Side-chain swaps in a minibinder against a Cytophagales nucleotidyltransferase family protein

The surface that the binder covered on its target, a nucleotidyltransferase family protein from Cytophagales, centred on a largely hydrophobic strand. Around it lay a leucine-rich patch, a cluster of aspartates and a loop bearing a tyrosine.

Target sequence: MDLENNEFLLFTACAEQLQLKYLIIGGFAMYLNGLNRATNDVDIWIKPTVENGEKLINVLICMGYSTEELDGLSMLDFRQPQIFGINDELDILTQVHYRFDFDECFLRARSCKNGQGQTLYFLHLNDLRDLKVIAQRPQDLRDVIMIDDFLKFQKINNEPTD

Starting binder, 71 residues: GRPAWTNKPEHIERQVEVLKARLAYLVRRARRSGGSEELIAALIARRRELEANPSLETIRRTQAFIARVLQ

In silico complex, binder last:
């Protein structure tokens, strides 16, 4: 289970400690929303500000990365669209699509606690669906079908049958 | 020695698609608001550069251009 990945567990602990603003997205966000979705990737959308970019660097130091291992990362403009990977375990993004504002998505976002007591923040299922509709890669289209089936079952279960 | 962070080919592809979509939107907005033909042509040219050379260098130049346009 990606929730139990050691790198991800370190990330959530350090992010909580340093108050990093982030949202889990992608296939792992589907799992956190309650769907049965296996994924190899952990996609993390961070608030695109200079301040939050500095917090990210400190989170990575907290996780045990040296300044040499993070060389050049502080030169990136975190206000701009950035996408990069950390140790082949985590993908970091500052922008997912021009139509999606981080703060608006964060207001709708969901959270849960992991087995270590840290709070995880993840993209609301409706926003996740909309993002996948725009992306339209083969896996995204399969994911939209899965989300729609999930929402259909919730609707049926909540409607009166009298 | 080895950096812990990387820009893999798939990351470059995703970033190019994000920027292409943003440029297409900026063209539409400029047309609706009566933006200059020079601005519209520059936005279209930047999108074409991303399509022709989807590289980190092209991404960085496009980001700098958009930042200046939005100031």
């Amino acid at each position: 289970m990606d929730l139990e990945n050691n790198e991800f567990l370190l990330f959530t602990a350090c992010a909580e400690q340093l108050q990093l603003k982030y949202l889990i997205i992608g296939g792992f966000a589907m799992y956190l929303n309650g769907l049965n979705r296996a994924t190899n990737d952990v996609d993390i959308w961070i608030k695109p500000t200079v301040e939050n970019g500095e917090k990210l660097i400190n989170v990575l130091i907290c996780m045990g990365y040296s300044t040499e291992e993070l060389d050049g990362l502080s030169m990136l403009d975190f206000r701009q669209p950035q996408i990069f990977g950390i140790n082949d375990e985590l993908d970091i993004l500052t922008q997912v699509h021009y139509r999606f504002d981080f703060d608006e998505c964060f207001l709708r976002a969901r959270s849960c606690k992991n087995g270590q007591g840290q709070t995880l923040y993840f993209l609301h299922l409706n926003d996740l669906r909309d993002l996948k509709v725009i992306a339209q890669r083969p896996q995204d289209l399969r994911d939209v079908i899965m989300i729609d089936d999930f929402l259909k079952f919730q609707k049926i279960n909540n409607e009166p049958t009298d | 020695g080895r950096p812990a962070w990387t820009n893999k080919p798939e990351h470059i592809e995703r970033q190019v698609e994000v920027l292409k979509a943003r440029l297409a939107y900026l063209v539409r907005r400029a047309r609706r608001s009566g933006g200059s033909e020079e601005l519209i042509a520059a936005l279209i040219a930047r999108r074409r550069e991303l399509e022709a050379n989807p590289s980190l260098e092209t991404i960085r130049r496009t980001q700098a251009f958009i930042a200046r346009v939005l100031q």

All structures and outcomes here were computed, with a model's score of the predicted interface standing in for laboratory measurement. Each design was made from the running best and compared with it, and its swaps were carried forward only if it proved superior.

1. With p.Arg60Met, the design was inferior by the score to the starting binder. Arg60, on the binder's third helix, had hydrogen-bonded to target Gln82. Methionine cannot replace that bond, which may be why the model no longer placed the binder reliably.

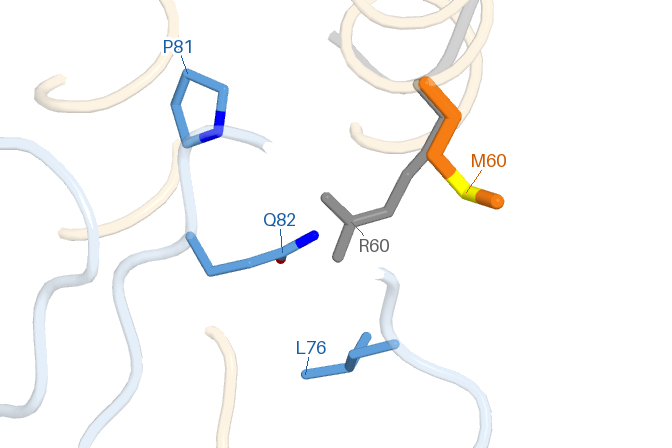
The swap p.Arg60Met, with the old side chain in gray, the new one in orange and target Leu76, Pro81 and Gln82 in blue. These views use one predicted model apiece and draw its polar contacts as dashes; the text goes by what most predictions agree on, which may be fewer bonds.

2. The swap p.His11Asn was superior by the score and was carried forward. On the binder's first helix, histidine had rested against target Ile83, Phe84 and Asp91. The smaller asparagine kept the Ile83 contact and a hydrogen bond to Asp91, perhaps fitting more easily. Binder Lys8 moved its salt bridge from target Asp88 to Asp91, and binder Gln15 gained a bond to the Ile83 backbone as binder Asn7 lost one.

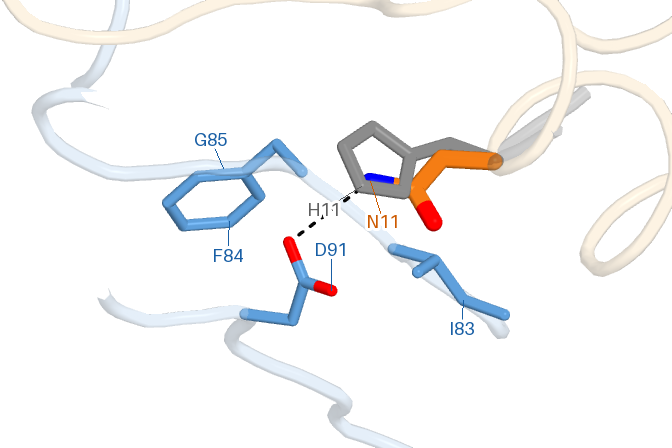
The swap p.His11Asn beside target Ile83, Phe84, Gly85 and Asp91.

3. The combination p.Asn11Glu/p.Arg22Glu/p.Ile66Val was far inferior, and its placement was uncertain. Binder Arg22 had hydrogen-bonded to target Gln80, which binder Ile66 only grazed. Glu11 would bring negative charge beside target Asp91, a plausible source of repulsion, although no swap was isolated.

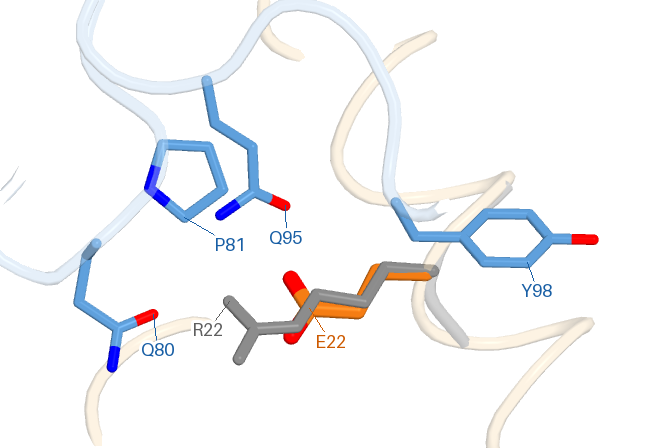
The swap p.Arg22Glu, laid onto the earlier pose, with target Gln80, Pro81, Gln95 and Tyr98.

4. By the score, p.Arg2Ser/p.Arg22Ala/p.Arg28Glu was far inferior. Binder Arg2 had no consistent partner, but Arg22 and Arg28 had donated hydrogen bonds to target Gln80 and Tyr98, respectively. No dependable complex emerged, possibly through the loss of those bonds or of positive charge facing an acidic target.

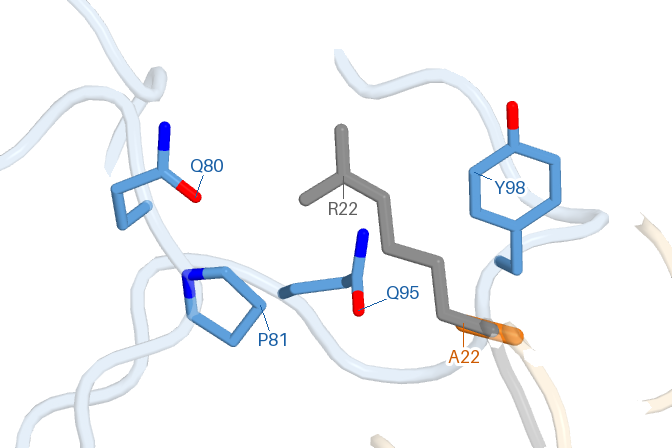
The swap p.Arg22Ala near target Gln80, Pro81, Gln95 and Tyr98.

5. The design carrying p.Ala21Ile was far inferior. The methyl group of Ala21, on the binder's first helix, had lain against target Tyr98. With isoleucine the model found no convincing arrangement, suggesting too little room for a branched side chain.

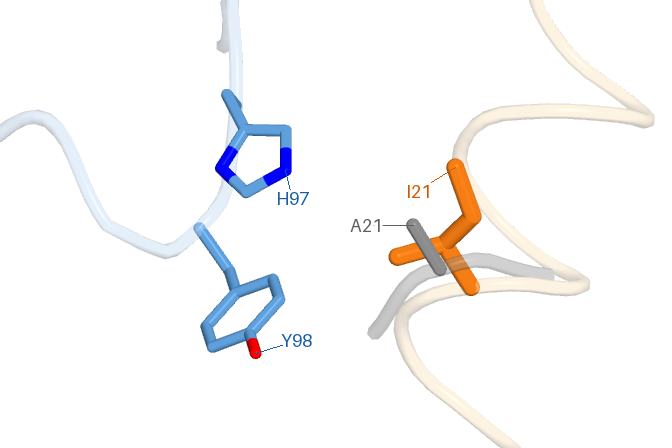
The swap p.Ala21Ile beside target His97 and Tyr98.

6. Making p.Gln15Glu gave a far inferior design. Binder Gln15 had lain along target Pro81, Gln82 and Ile83, hydrogen-bonding to all three. Glutamate has nearly the same shape but is charged and cannot donate a side-chain hydrogen bond, which probably explains why the binder's position became uncertain.

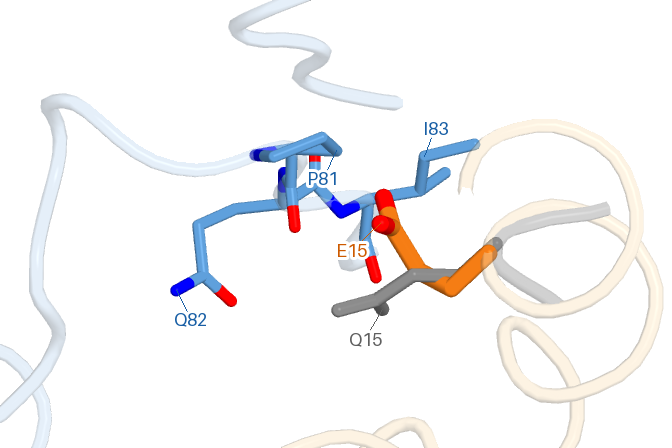
The swap p.Gln15Glu, laid onto the earlier pose, with target Pro81, Gln82 and Ile83.

7. The swap p.Thr6Gln was inferior by the score. This residue in the binder's N-terminal loop kept its backbone hydrogen bond to target Gly85. Binder Asn11 and Gln15 lost bonds to target Asp91 and Ile83, respectively, but other bonds formed, so the contacts gave no clear explanation.

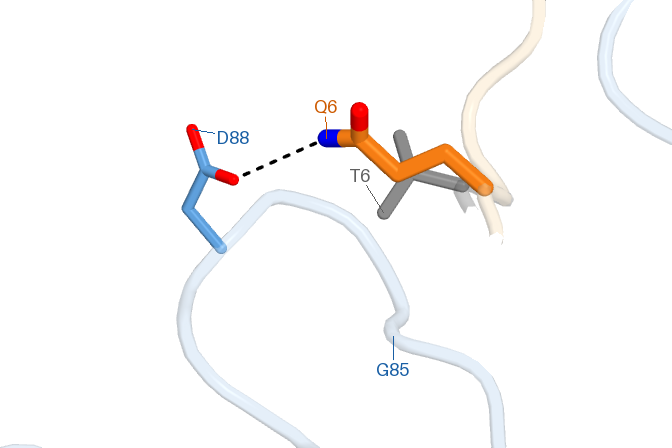
The swap p.Thr6Gln near target Gly85 and Asp88.

8. With p.Arg14Pro, the result was far inferior. Binder Arg14 had formed salt bridges with target Asp43 and Asp91. Proline removes that charge and tends to break helices, and either effect could account for the lack of a reliable complex.

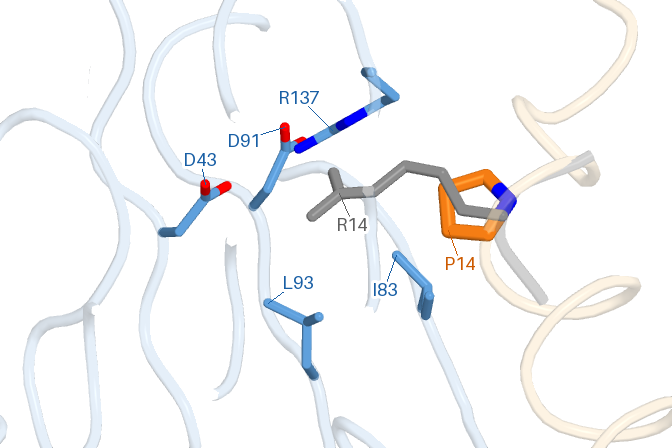
The swap p.Arg14Pro, laid onto the earlier pose, with target Asp43, Asp91 and Arg137.

9. The set p.Trp5Tyr/p.Arg22Asn/p.Ala67Thr proved far inferior and could not be placed with confidence. Binder Trp5 had nestled among target Leu70, Gly72, Leu73, Leu76 and Phe84 while hydrogen-bonding to the Asp71 backbone. Tyrosine may fill that patch poorly, but the other two swaps, both near target Gln80, could share the blame.

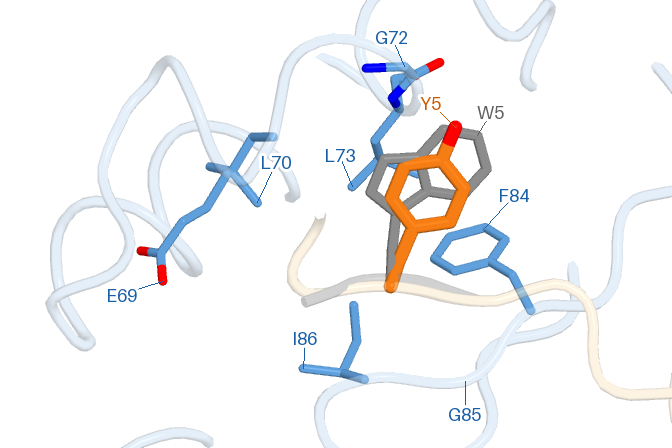
The swap p.Trp5Tyr among target Leu70, Gly72, Leu73 and Phe84.

10. The design with p.Lys8Arg/p.Asn11Arg/p.Ala67Thr was far inferior by the score. Binder Lys8 and Asn11 had both engaged target Asp91, while Ala67 only brushed target Gln80. Two arginines might crowd the aspartate despite their suitable charge, but the modelled complex was too uncertain to tell.

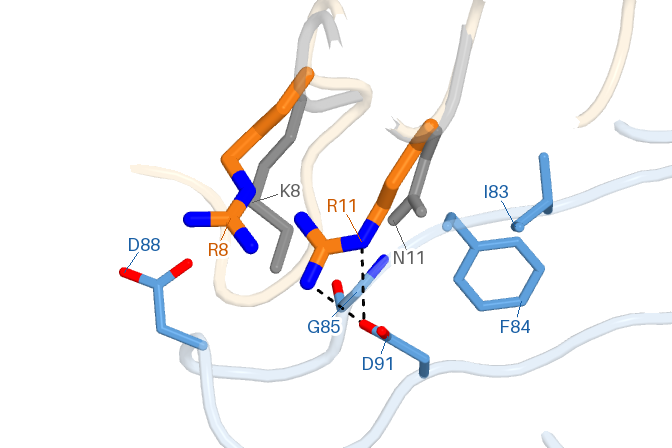
The swaps p.Lys8Arg/p.Asn11Arg near target Ile83, Asp88 and Asp91.

11. Together, p.Ala4Ile/p.Gln15Tyr/p.Tyr25Met were far inferior. Binder Ala4 had sat against target Tyr65 and Glu69, binder Gln15 along target Pro81 to Ile83, and binder Tyr25 against target Tyr98. Added bulk at the first two sites or the lost ring at the third might explain why no trustworthy complex appeared.

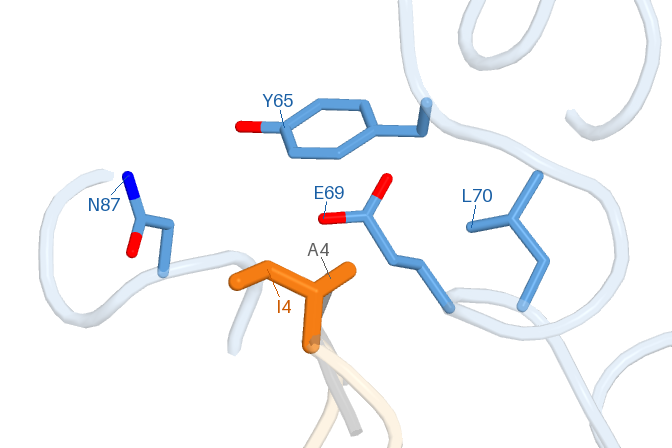
The swap p.Ala4Ile beside target Tyr65, Glu69, Leu70 and Asn87.

12. The swap p.Gln15Leu was superior and joined Asn11 in the running best. Leucine gave up glutamine's hydrogen bonds yet still covered target Pro81, Gln82 and Ile83. Alongside the glutamate result, this suggested that an uncharged side chain fitting the nonpolar proline and isoleucine mattered more than those bonds.

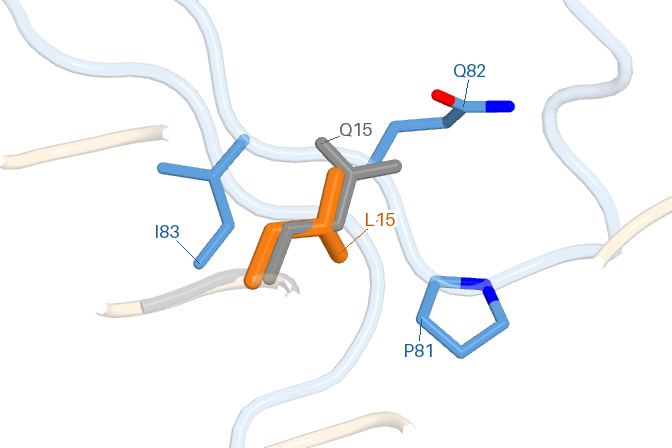
The swap p.Gln15Leu against target Pro81, Gln82 and Ile83.

13. By the score, p.Gln63Tyr was far inferior. On the binder's third helix, tyrosine retained the contact with target Gln80 and the bond to the Pro81 backbone, and also leaned on Pro81. However, both binder positions 63 and 60 lost their hydrogen bonds to target Gln82, and binder Arg22 left Pro81. The ring may have disturbed this polar network.

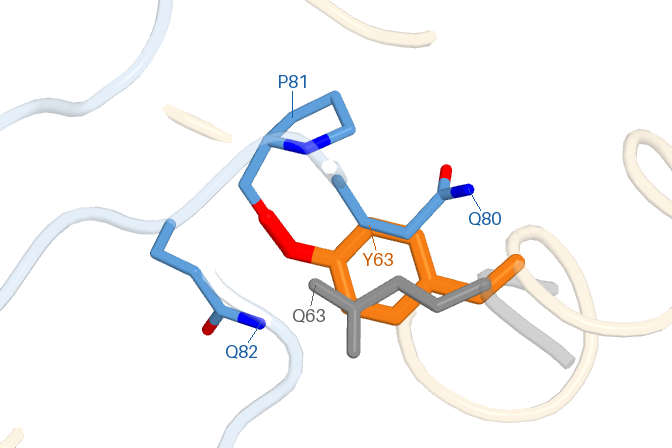
The swap p.Gln63Tyr beside target Gln80, Pro81 and Gln82.

14. Combining p.Asn11Arg/p.Arg22Met/p.Gln63Arg produced a far inferior design. Binder Arg11 made salt bridges with target Asp88 and Asp91, but Met22 lacked the bond to target Gln80, and target Gln82 lost its contacts with binder positions 15, 60 and 63. The new salt bridges apparently did not offset the other changes.

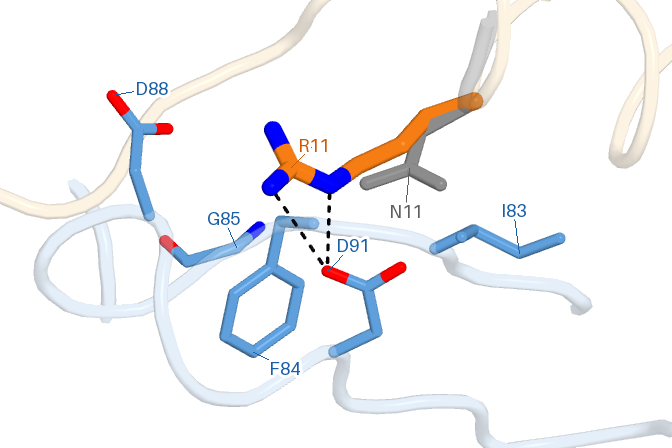
The swap p.Asn11Arg with target Ile83, Phe84, Asp88 and Asp91.

15. The set p.Pro3Arg/p.Asn7Tyr/p.Arg22Glu was superior by the score, and all three swaps were kept. In the binder's loop, Tyr7 settled against target Ile83 and Phe84, which asparagine had only skimmed, while Arg3 remained peripheral. Glu22 gave up the bond to target Gln80. Binder Asn11 gained contact with target Phe84 and a bond to the Gly85 backbone, although binder Arg14 and Arg60 lost their links to target Asp91 and Gln82, respectively. Better coverage of the hydrophobic strand is a plausible reason, but no single swap can be credited.

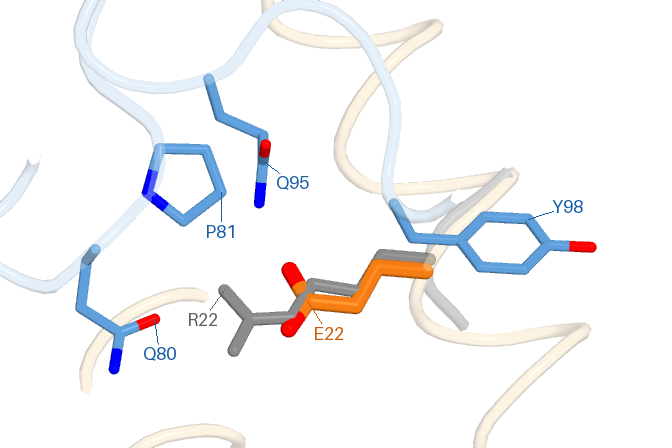
The swap p.Arg22Glu near target Gln80, Pro81, Gln95 and Tyr98.

16. With p.Asn11Ser/p.Tyr25Arg/p.Gln63Glu, the design was far inferior and its docking doubtful. Serine may be too short to span target Gly85 and Asp91, arginine replaced the ring against target Tyr98, and glutamate cannot donate a bond to the target Pro81 backbone. Any of these could have contributed.

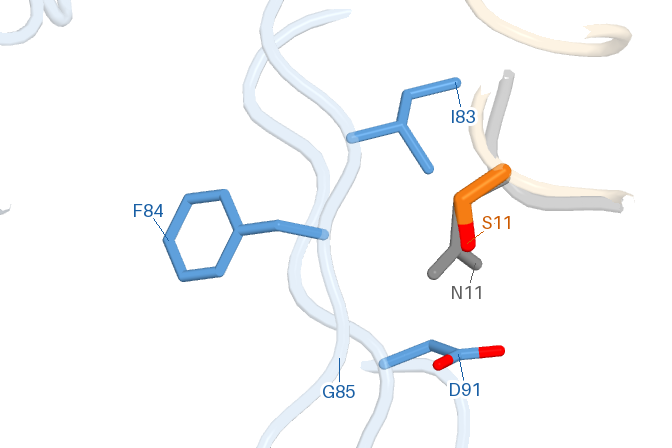
The swap p.Asn11Ser, laid onto the earlier pose, with target Ile83, Phe84, Gly85 and Asp91.

17. The reversal p.Leu15Gln was far inferior. Without leucine against target Pro81, Gln82 and Ile83, the model could not settle the binder's position. Glutamine had served in earlier designs, so the preference for leucine seemed to have grown as the rest of the sequence changed.

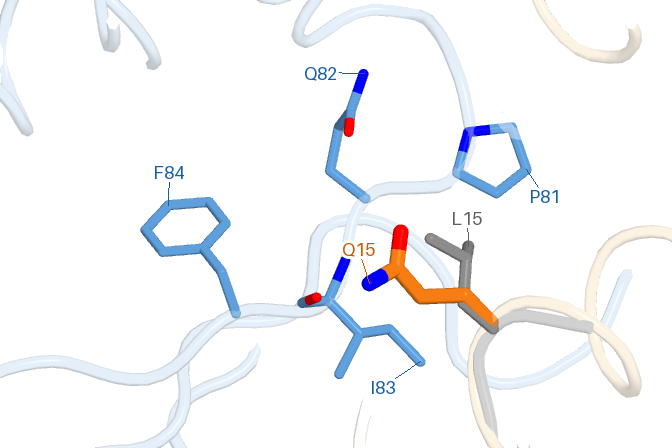
The swap p.Leu15Gln, laid onto the earlier pose, with target Pro81, Gln82 and Ile83.

18. The swap p.Asn11Met came out far inferior by the score. Methionine touched target Ile83, Phe84, Gly85 and Asp91 but lacked asparagine's hydrogen bonds to the last two, and binder Arg14 lost contact with target Arg137. Covering polar groups without bonding to them was probably costly.

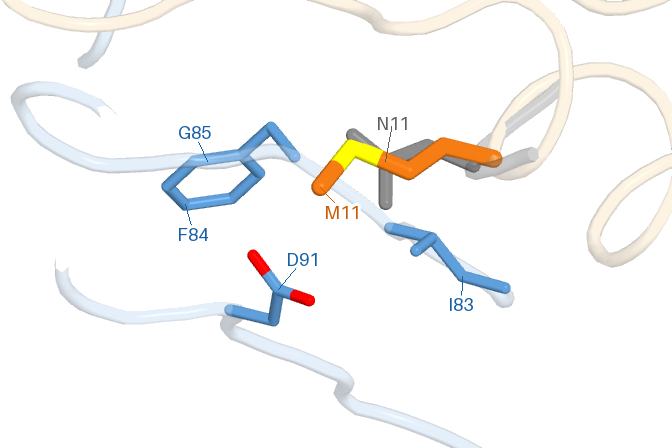
The swap p.Asn11Met beside target Ile83, Phe84, Gly85 and Asp91.

19. The design with p.Arg3Met was about level with the running best and was not kept. Methionine rested on target Asp71, whereas arginine had only grazed Glu69 and Asp71, and binder Arg14 again parted from target Arg137. Neither change appeared to matter much.

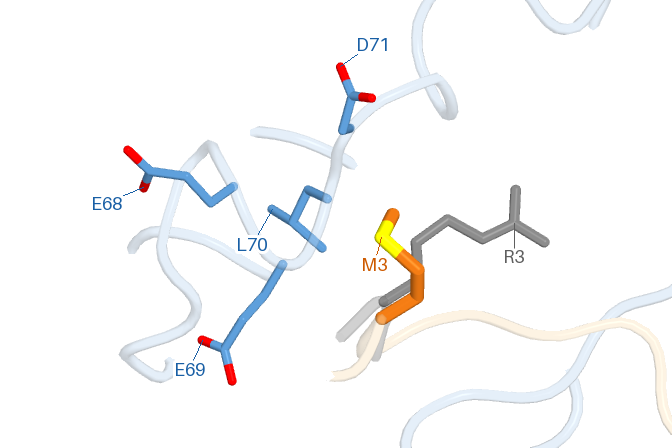
The swap p.Arg3Met near target Glu68, Glu69, Leu70 and Asp71.

The overall best was design 15, carrying p.Pro3Arg/p.Asn7Tyr/p.His11Asn/p.Gln15Leu/p.Arg22Glu. It was far superior to the start by the score, and its interface was predicted with confidence.

Final binder sequence: GRRAWTYKPENIERLVEVLKAELAYLVRRARRSGGSEELIAALIARRRELEANPSLETIRRTQAFIARVLQ

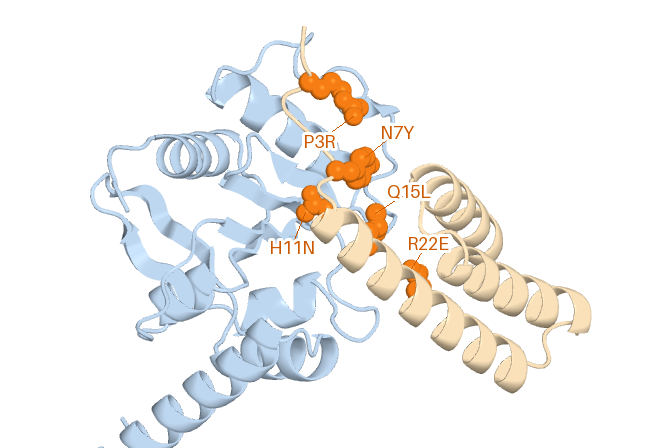
The final complex, with the target in pale blue, the binder in pale orange and the side chains that differ from the start as orange spheres.

The predictions favored a binder whose N-terminal loop and first helix covered the target's hydrophobic surface. Binder Trp5 sat in the leucine-rich patch, Tyr7 on target Ile83 and Phe84, and Leu15 along target Pro81 to Ile83, while binder Ala4 and Thr6 supplied backbone hydrogen bonds. At the target's aspartates, they favored a compact, neutral hydrogen-bonding residue, Asn11, flanked by positive Lys8 and Arg14. They also favored keeping small Ala21, with Tyr25 and Arg28, against target Tyr98, and the amide of Gln63 beside target Gln80 to Gln82. They disfavored negative charge at binder position 15, long side chains at 11, bulk at 21 or 63, proline at 14, glutamine at 6 and methionine at 60.